The target is a NEAT domain-containing protein from Bacilli, and the sequence below may be one domain of it. NEAT domains are best known for helping Gram-positive bacteria capture heme.

Target sequence: MFSKKMFILATVVSSIGFGIAAPNIHADNVANATSSQVSNSAKYTDGMYQVNTTYLKQGTTNASTMGKYMSAVSDVTIKGNTAKLTISANSASSAKMITGFSINGTSGVKNGNSWTFTLPTSVLENTLNGHVDINVIFFTESQPVDVKLDMSSVN

The starting design is a minibinder of 67 residues, built mainly from two helices.

Starting design: DIKKMQRILEKIESILEKQKRFVEENYGGSKIGKKILKIIDKKLFMVGALMLILEYMEYLEKKAKNN

Here is the predicted structure of the unmutated complex.
Amino acid sequence: MFSKKMFILATVVSSIGFGIAAPNIHADNVANATSSQVSNSAKYTDGMYQVNTTYLKQGTTNASTMGKYMSAVSDVTIKGNTAKLTISANSASSAKMITGFSINGTSGVKNGNSWTFTLPTSVLENTLNGHVDINVIFFTESQPVDVKLDMSSVN
Amino acid sequence: DIKKMQRILEKIESILEKQKRFVEENYGGSKIGKKILKIIDKKLFMVGALMLILEYMEYLEKKAKNN
């Protein structure tokens, strides 16, 4: 029996449409012969992906305890050279303990149990330097935590 | 020391996870089993919170050593 996270993952996919660029094609009536060069510039195909995510003690390959409170799967939306990364707490109780999450010094936008970041696609395969703000009854701290995305599932 | 406390908490976590699996397999569909699972999950949450505090203390020790 596997976690309910895998079932939640399946339901997230249902309504994503990245094929909106059709109006932009209308302006390019002559340059179709040059469109052959488009394929080399994109590292990832535009789209919405779910990627395995690992939380690490800063500067190590050792798992951080933060992984016990976070979803092991994150959402990555690719559009050109820009990505939106959404990481999530694995429960409402976990989300209440986490008052903030920053990556590379930029605070994520919290929405429910999730934090969304806008990142260049060039950094997605790197270990991301994060800080998590923790607030439990007797303890309030900002802790370093590295975030590692498994981008091998993205093409 | 911090590592000894971490090992103790890991043992407690393992025991709680075994208890959780037992309740899920034998009583998971019942109303009483769901109440017991909430108690076990609350204990697991608090064990994890203590482990986070210890992880922060490790970070402070590393930071002080690098002064």

Helix 2 of the binder did most of the work, lying across a target surface made of a helical stretch (Thr65 to Tyr69, with Ser93 and Met97 nearby) and a strand edge running from Ile134 to Pro144. At one end of the contact, the binder's Phe45 rested on the target's Tyr69, Ser93 and Met97, while the backbones of Phe45, Gly48 and Ala49 hydrogen-bonded to Tyr69. In the middle, the binder's Leu52 sat among the target's Thr65, Met66, Met97 and Ile134, with Met51 against Lys68 and Ile53 against Phe138 and Phe139. Further along, the binder's Glu55 hydrogen-bonded to Ser64 and Thr65, Tyr56 covered Phe139, Glu141 and Gln143, Glu58 formed a salt bridge with Lys57, and Tyr59 lay on Pro144. Helix 1 contributed one contact, a salt bridge from Glu13 to the target's Lys68.

Everything said here about structure and binding is a model's reasonable guess, not a laboratory measurement. Each variant below is compared with the baseline, meaning the best design up to that point.

## Variant 1: E13D

E13D, on helix 1 of the binder, was predicted to stabilize the complex, and it became the new baseline. Glu13 had formed a salt bridge with the target's Lys68, and Asp13 formed the same one. The swap kept the negative charge and shortened the side chain by one carbon. The shorter acid may suit the spacing here better, but the whole pose also shifted, so the gain can't be pinned on this one contact.

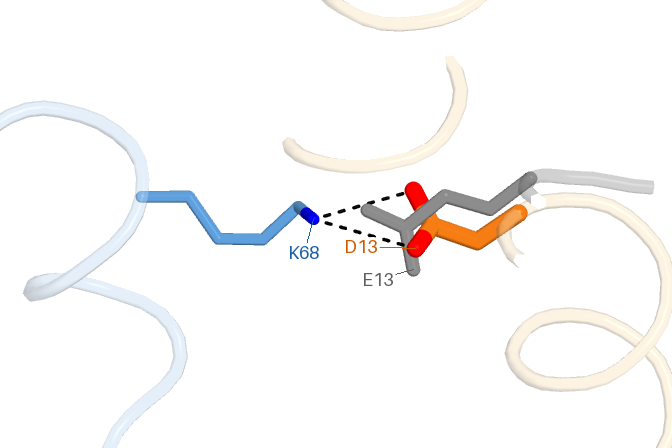
Close-up of E13D beside the target's Lys68, with the old side chain in gray, the new one in orange and the target's residue in blue. Dashes in these pictures mark polar contacts in a single prediction; the text follows the consensus of the predictions, so the two can differ.

## Variant 2: Y59L

Y59L, near the end of the binder's helix 2, was expected to reduce affinity, so the baseline stayed as it was. Tyr59 had lain against the target's Pro144, and Leu59 still did. Elsewhere, the binder's Phe45 picked up a contact with the target's Ser94, while Leu52 lost its contact with Met97. The likely reason is that leucine, smaller and without a ring, covers the proline less well than tyrosine does.

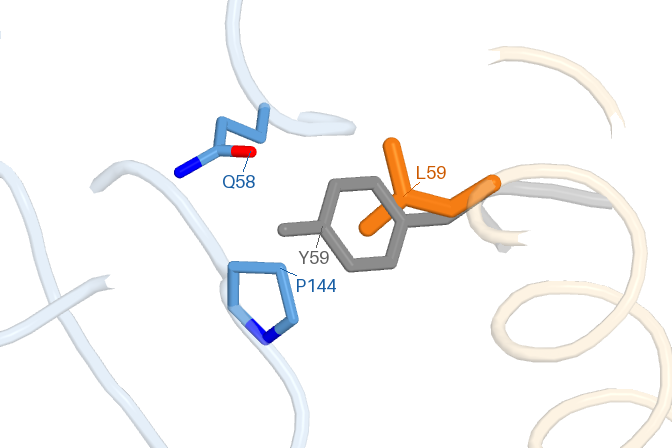
Close-up of Y59L near the target's Gln58 and Pro144, with the old binder laid onto the new pose.

## Variant 3: M51I

M51I, in the middle of the binder's helix 2, was predicted to destabilize the complex and was not carried forward. Met51 had rested on the target's Thr65, and Ile51 kept that contact. The variant even gained hydrogen bonds elsewhere, from the backbone of the binder's Leu52 to the target's Gln143 and from Tyr56 to Glu141. On contacts alone it should have looked at least as good as the baseline, so they leave this result unexplained.

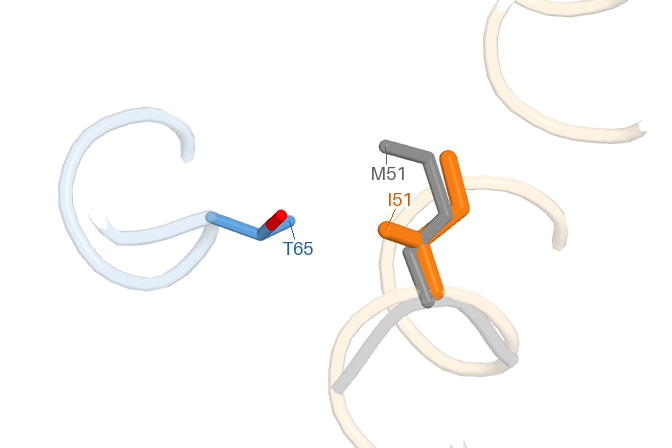
Close-up of M51I beside the target's Thr65.

## Variant 4: L52E

L52E, at the center of the binder's helix 2, was predicted to destabilize the complex severely, and the baseline was kept. Leu52 had been surrounded by the target's Thr65, Met66, Tyr69 and Met97. With Glu52, the model no longer settled on a trustworthy arrangement of the two proteins, so there are no new contacts to read. A plausible cause is the negative charge, which is poorly suited to a largely nonpolar pocket that leucine had filled.

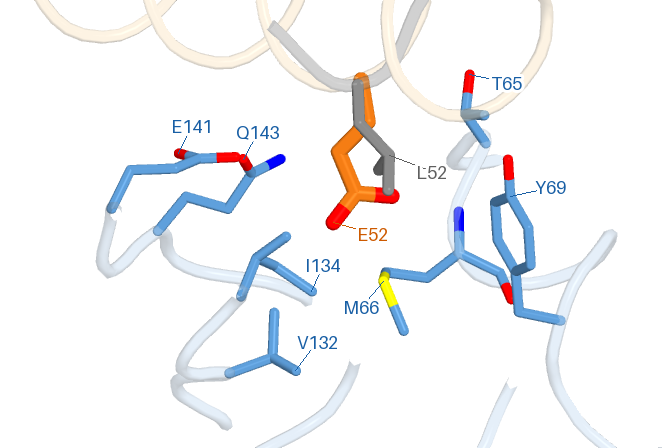
Close-up of L52E, with the variant laid onto the earlier design's pose, near the target's Thr65, Met66, Tyr69, Val132, Ile134, Glu141 and Gln143.

## Variant 5: Y56N

Y56N, one helical turn beyond Leu52 on the binder, was expected to reduce affinity by a wide margin, and it was dropped. Tyr56 had spread over the target's Phe139, Glu141 and Gln143. Asn56 instead hydrogen-bonded to Gln143 and touched Pro144. The pose shifted too: the backbone hydrogen bonds from the binder's Phe45 and Ala49 to the target's Tyr69 were lost, and one from Leu44 took their place. Asparagine is small and polar, so it probably could not replace the broad aromatic surface of tyrosine.

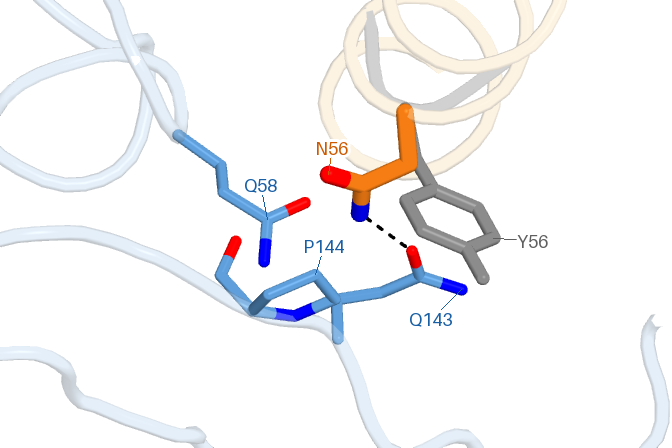
Close-up of Y56N near the target's Gln58, Gln143 and Pro144, with the old binder laid onto the new pose.

## Variant 6: L52Y

L52Y returned to the central leucine of the binder's helix 2, and it too was predicted to destabilize the complex severely. The baseline did not change. Leu52 had the same neighbors as before, the target's Thr65, Met66, Tyr69 and Met97, and once again the model gave no arrangement worth trusting for the variant. Tyrosine carries no charge, so charge cannot be the problem here. Its larger size is the likelier one, in a space that leucine already occupied.

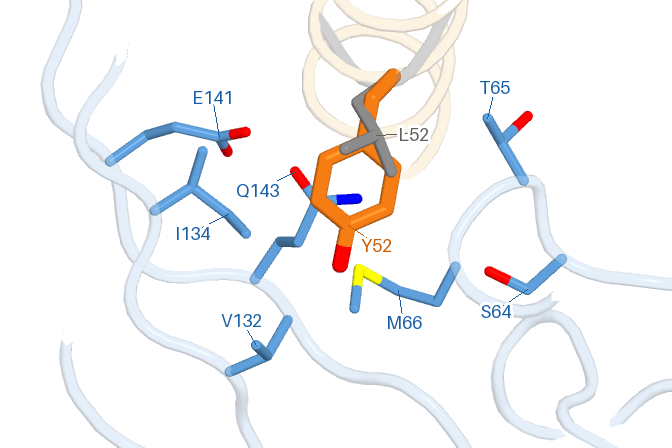
Close-up of L52Y, with the variant laid onto the earlier design's pose, near the target's Ser64, Thr65, Met66, Val132, Ile134, Glu141 and Gln143.

## Variant 7: Y56V

Y56V, at the binder position that contacts the target's strand edge, was expected to reduce affinity, and the baseline stood. Val56 still touched all three of the residues Tyr56 had covered: the target's Phe139, Glu141 and Gln143. The pose shifted, with the binder's Glu55 gaining a hydrogen bond to Gln143 and Leu52 reaching Ile134, while Ala49 let go of Val136 and Leu52 of Met97. Valine is much smaller than tyrosine and has no ring, so it probably made those shared contacts less fully.

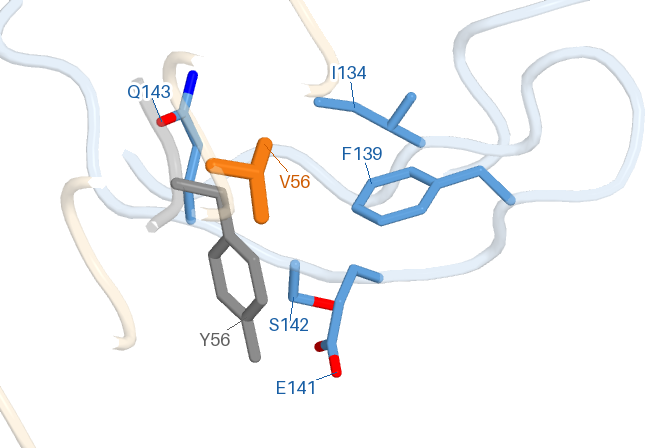
Close-up of Y56V near the target's Ile134, Phe139, Glu141, Ser142 and Gln143.

## Variant 8: E58W

E58W, toward the end of the binder's helix 2, was predicted to destabilize the complex and was not kept. Glu58 had formed a salt bridge with the target's Lys57. Trp58 lay against the same lysine but had no charge to offer it. The loss of that charge pairing is the simplest explanation, and the large ring evidently did not make up for it in the prediction.

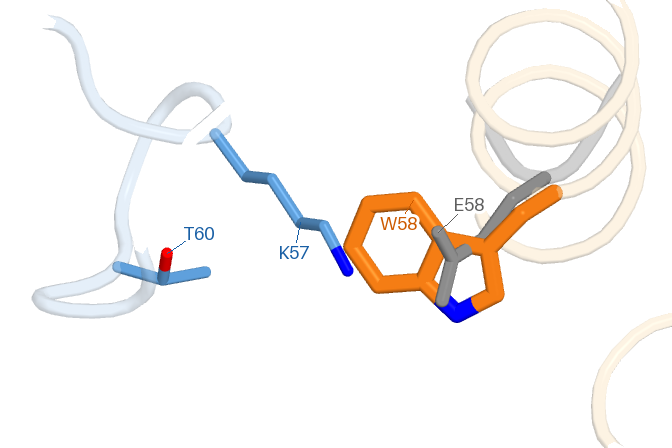
Close-up of E58W near the target's Lys57 and Thr60.

## Variant 9: A49Q

A49Q, in the first half of the binder's helix 2, was expected to enhance affinity, and it joined E13D in the baseline. Ala49 had hydrogen-bonded to the target's Tyr69 through its backbone and touched Val136. Gln49 kept both contacts and also reached Met97 and Ile137. The pose shifted, bringing the binder's Phe45 against Ser94 and Leu52 against Ile134. Glutamine's longer side chain probably helped by covering surface that alanine was too short to reach, though the shift may have contributed as well.

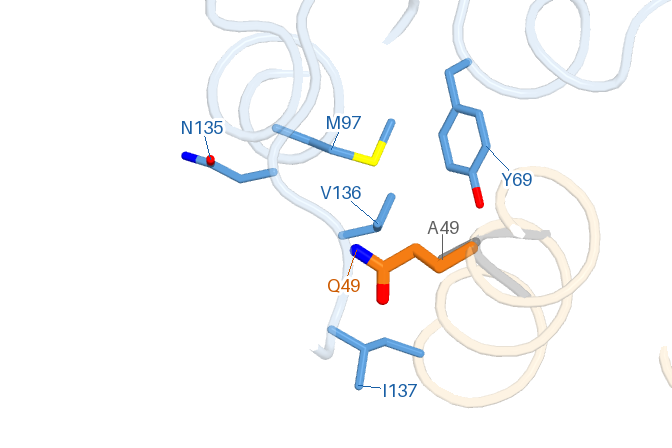
Close-up of A49Q near the target's Tyr69, Met97, Asn135, Val136 and Ile137, with the old binder laid onto the new pose.

## Variant 10: M51Q

M51Q, at the binder position facing the target's Thr65 and Lys68, was predicted to leave affinity about where it was, so the baseline was retained. Met51 had rested on both residues. Gln51 still lay against Thr65 but met Lys68 through a hydrogen bond instead, and the pose shifted. Glutamine is close to methionine in length, so one kind of contact with the lysine may simply have been traded for another.

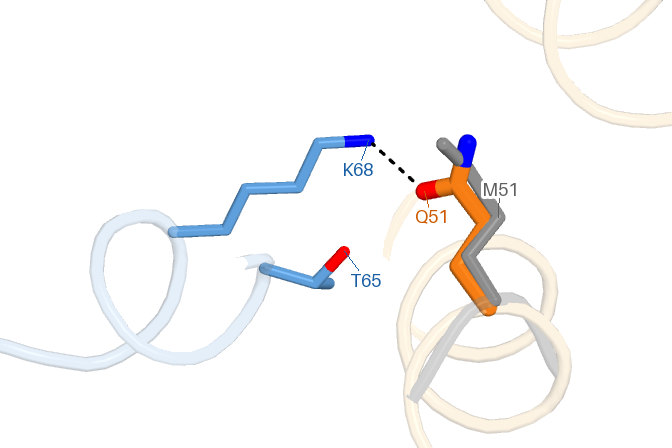
Close-up of M51Q near the target's Thr65 and Lys68, with the old binder laid onto the new pose.

## Variant 11: I53K

I53K, on the side of the binder's helix 2 that faces the target's strands, was predicted to stabilize the complex, and it was added to the baseline. Ile53 had touched the target's Val136. Lys53 lay against Phe139 instead and formed a salt bridge with Glu141. As the pose shifted, the backbone of the binder's Leu52 gained a hydrogen bond to Gln143 and Tyr56 reached Pro144, while Gln49 and Leu52 both lost Met97. The new pairing of opposite charges is the likeliest source of the gain.

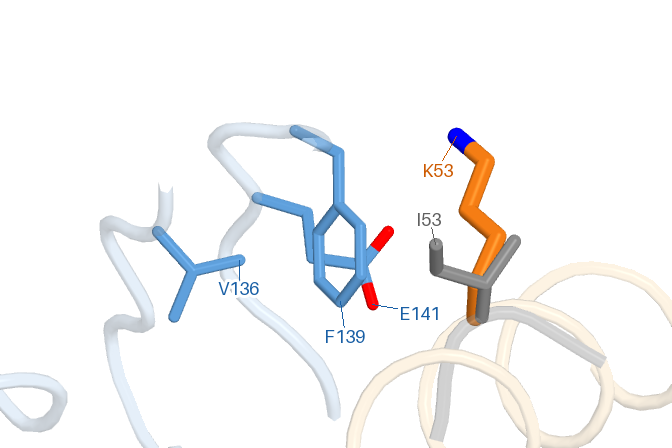
Close-up of I53K near the target's Val136, Phe139 and Glu141.

## Variant 12: R21S

R21S, on helix 1 of the binder, was expected to make no real difference to affinity, and the baseline remained. Neither Arg21 nor Ser21 had a steady contact with the target. The pose moved somewhat and the binder's Leu52 lost its contact with the target's Ile134, yet the prediction hardly changed. A position this far from the interface would be expected to have little direct say in binding.

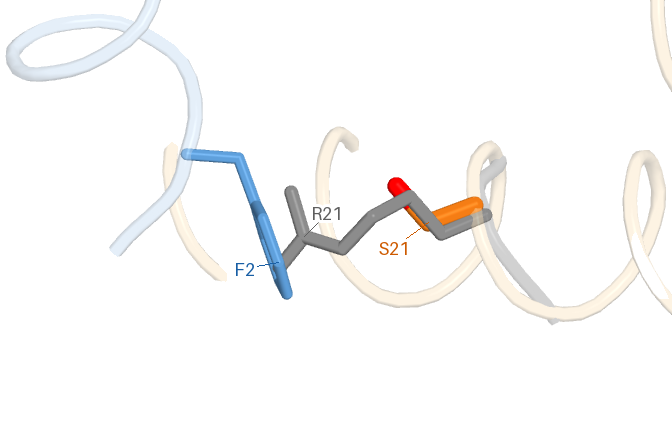
Close-up of R21S near the target's Phe2, with the old binder laid onto the new pose.

## Variant 13: M51Q

M51Q appeared again, this time on a baseline that also carried I53K. The predicted stability of the complex was once more essentially unaltered, and methionine stayed. As before, Met51 had rested on the target's Thr65 and Lys68, and Gln51 kept Thr65 while hydrogen-bonding to Lys68. The repeat suggests that this position accepts either side chain, whether or not Lys53 is present.

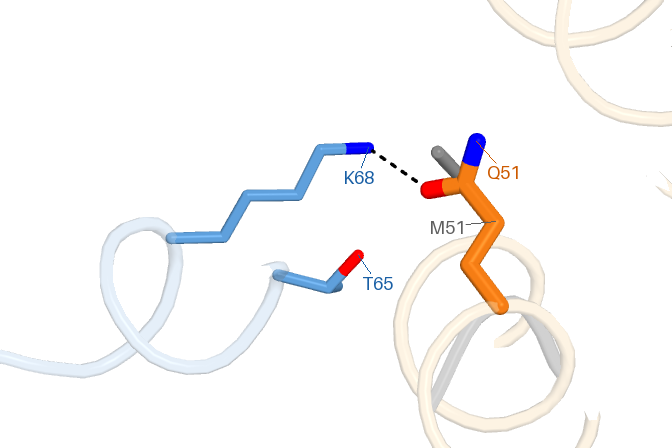
Close-up of M51Q near the target's Thr65 and Lys68.

## Variant 14: F45M

F45M, near the start of the binder's helix 2, was expected to reduce affinity, and the baseline was left alone. Phe45 had covered the target's Tyr69, Ser93, Ser94 and Met97, with its backbone hydrogen-bonded to Tyr69. Met45 kept only Ser93. The pose shifted, and the backbone hydrogen bond from the binder's Gln49 to Tyr69 disappeared as well, although Leu52 regained Met97. Methionine has no aromatic ring, which may be why it held this patch less well.

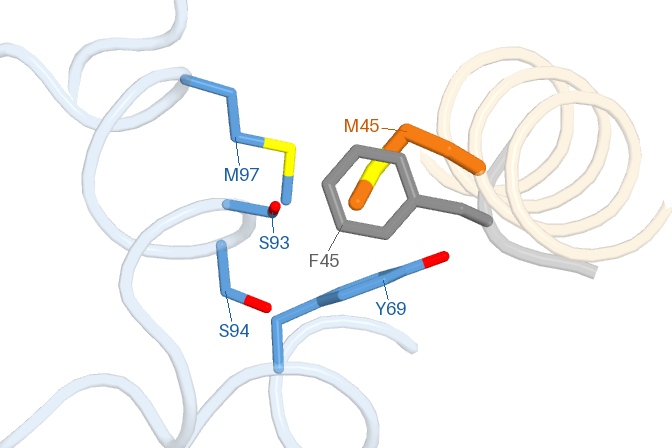
Close-up of F45M near the target's Tyr69, Ser93, Ser94 and Met97.

## Variant 15: G48W

G48W, one turn before Leu52 on the binder's helix 2, was predicted to leave the complex about as stable as before, so glycine stayed. Gly48 had only grazed the target's Thr65, Lys68 and Tyr69. Trp48 lay firmly against Lys68 and Tyr69, but the binder's Met51 lost its contact with Lys68 and Glu55 lost a hydrogen bond to Thr65. The new surface from the large ring was perhaps offset by those losses.

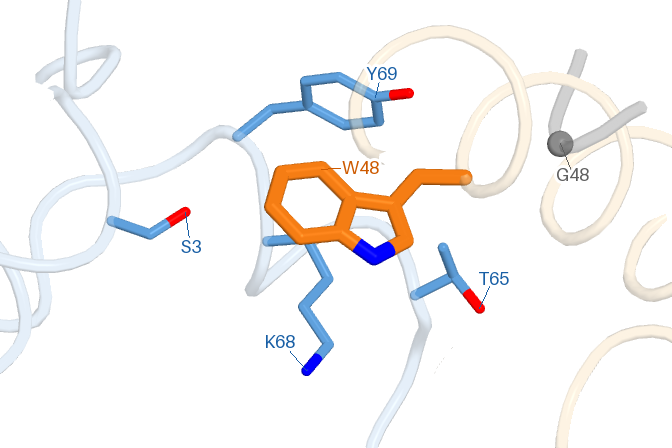
Close-up of G48W near the target's Ser3, Thr65, Lys68 and Tyr69.

## Variant 16: L50H

L50H, at the binder position beside the target's Phe138, was expected to have no clear effect on affinity, and the baseline went on unchanged. Leu50 had rested on Phe138, and His50 did the same after a shift in the pose. Histidine's flat ring can plausibly stand in for leucine against a phenylalanine, which would fit the even result.

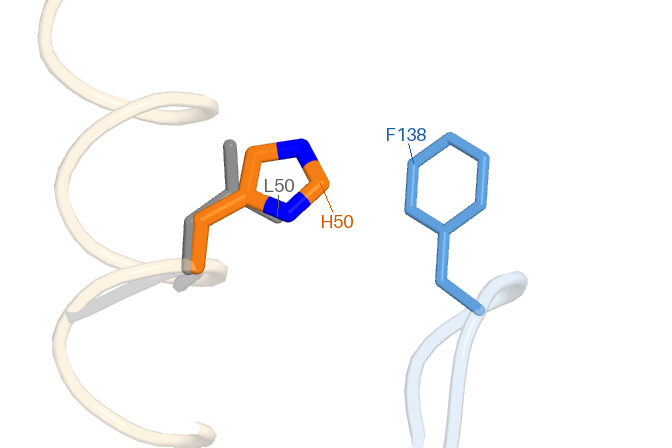
Close-up of L50H beside the target's Phe138, with the old binder laid onto the new pose.

## Variant 17: Y56D

Y56D, again at the tyrosine facing the target's strand edge, was predicted to destabilize the complex and was set aside. Tyr56 had lain across the target's Glu141, Gln143 and Pro144. Asp56 still touched Glu141 and Gln143 but lost Pro144, and it placed a negative charge close to that of Glu141. The swap gave up the aromatic ring and probably added repulsion between like charges.

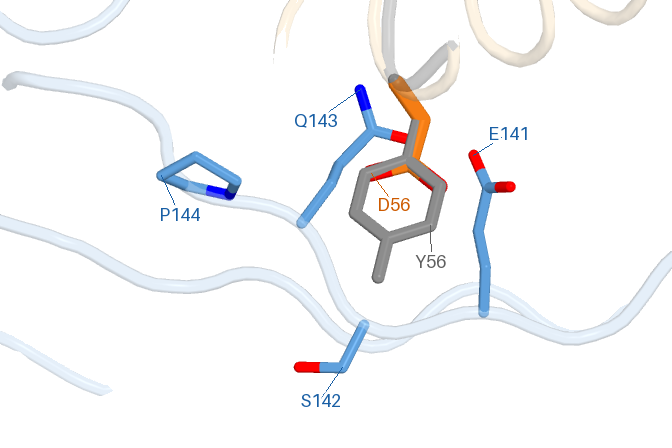
Close-up of Y56D near the target's Glu141, Ser142, Gln143 and Pro144.

## Variant 18: K3P

K3P, at the start of the binder's helix 1, was expected to leave affinity much the same, and lysine was kept. Neither Lys3 nor Pro3 had a steady contact with the target. Proline often disturbs the middle of a helix but is better tolerated near its beginning, which may be why the prediction barely moved.

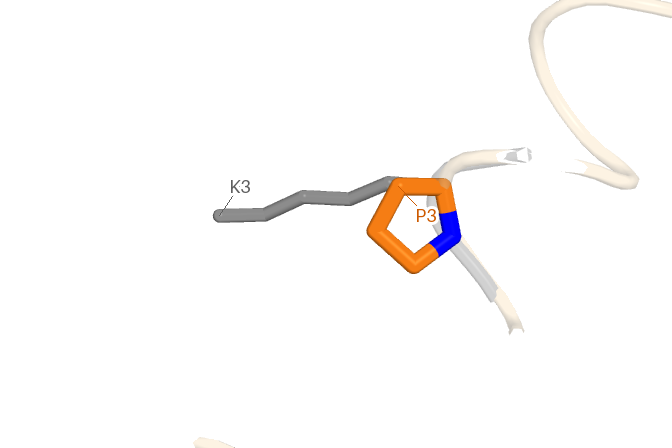
Close-up of K3P, with the old binder laid onto the new pose and no target residue close enough to be drawn.

## Variant 19: E17L

E17L, one turn beyond Asp13 on the binder's helix 1, was predicted neither to stabilize nor to destabilize the complex noticeably, and the baseline held. Glu17 had no steady contact with the target, and Leu17 found none. With nothing nearby to pair with or rest on, neither the lost charge nor the added nonpolar surface had an evident way to affect binding directly.

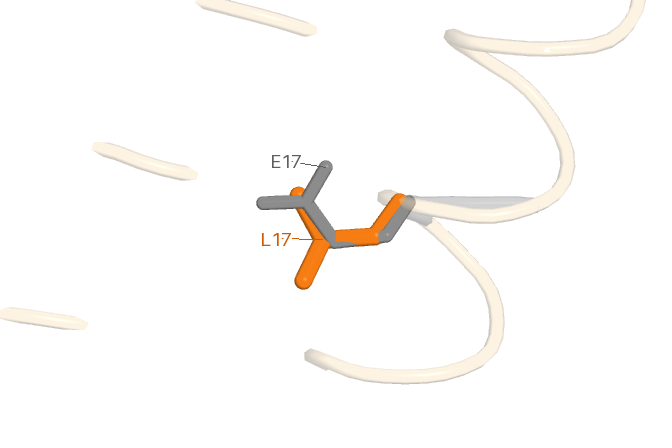
Close-up of E17L, with the old binder laid onto the new pose and no target residue close enough to be drawn.

## The best design

The best design was the baseline that came out of I53K, carrying E13D/A49Q/I53K. Taken together, these swaps were predicted to stabilize the complex by a large margin over the starting design.

Final design: DIKKMQRILEKIDSILEKQKRFVEENYGGSKIGKKILKIIDKKLFMVGQLMLKLEYMEYLEKKAKNN

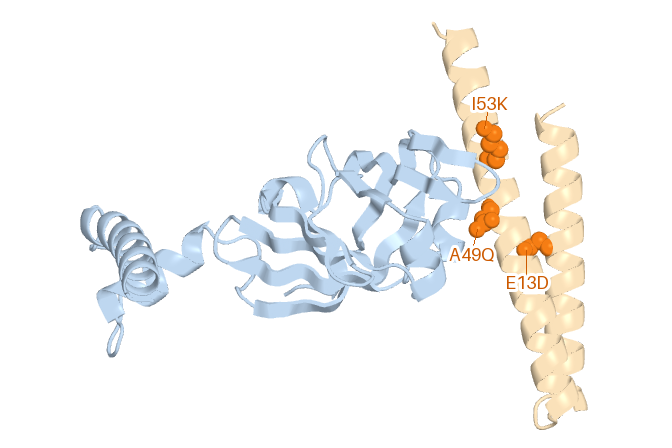
The whole final complex, with the target in pale blue, the binder in pale orange and the side chains that differ from the start shown as orange spheres.

## What this target wants from a binder

The predictions favor a helix laid across the target's Thr65 to Tyr69 stretch and its Ile134 to Pro144 edge, with a distinct job for each position.

At the center, position 52 of the binder favors leucine. Both a charged and a larger aromatic replacement were predicted to be severely damaging, so this is the place to be most cautious. Aromatic side chains are favored on either side of it. Phe45 suits the patch around the target's Tyr69 and Met97, and methionine was predicted to be weaker there. Tyr56 suits the strand edge, where asparagine, valine and aspartate all fell short, asparagine by the most. Tyr59 suits Pro144 better than leucine did.

Charge is favored where the target offers a partner. An acid at position 13 can pair with the target's Lys68, with aspartate predicted to do better than glutamate. Glu58 pairs with Lys57, and tryptophan was a poor substitute. Lys53 pairs with Glu141, while an acid at position 56, near that same glutamate, is best avoided. At position 49, glutamine was favored over alanine, probably for its reach. The pose shifted with each of the three favorable swaps, so the reasons given for them remain tentative.

Other positions are more forgiving. Position 51 accepted methionine or glutamine but not isoleucine, for reasons the contacts don't show. Position 50 accepted leucine or histidine, and position 48 accepted glycine or tryptophan. Glu55 was never changed, but its hydrogen bonds to Ser64 and Thr65 are a reason to leave it alone. The swaps tried at positions 3, 17 and 21, away from the interface, made little predicted difference.

Finally, a contact that survives a swap is no guarantee. Y56V kept its neighbors and M51I gained hydrogen bonds, yet both were predicted to bind less well. How well a side chain fills its place appears to matter as much as which residues it touches.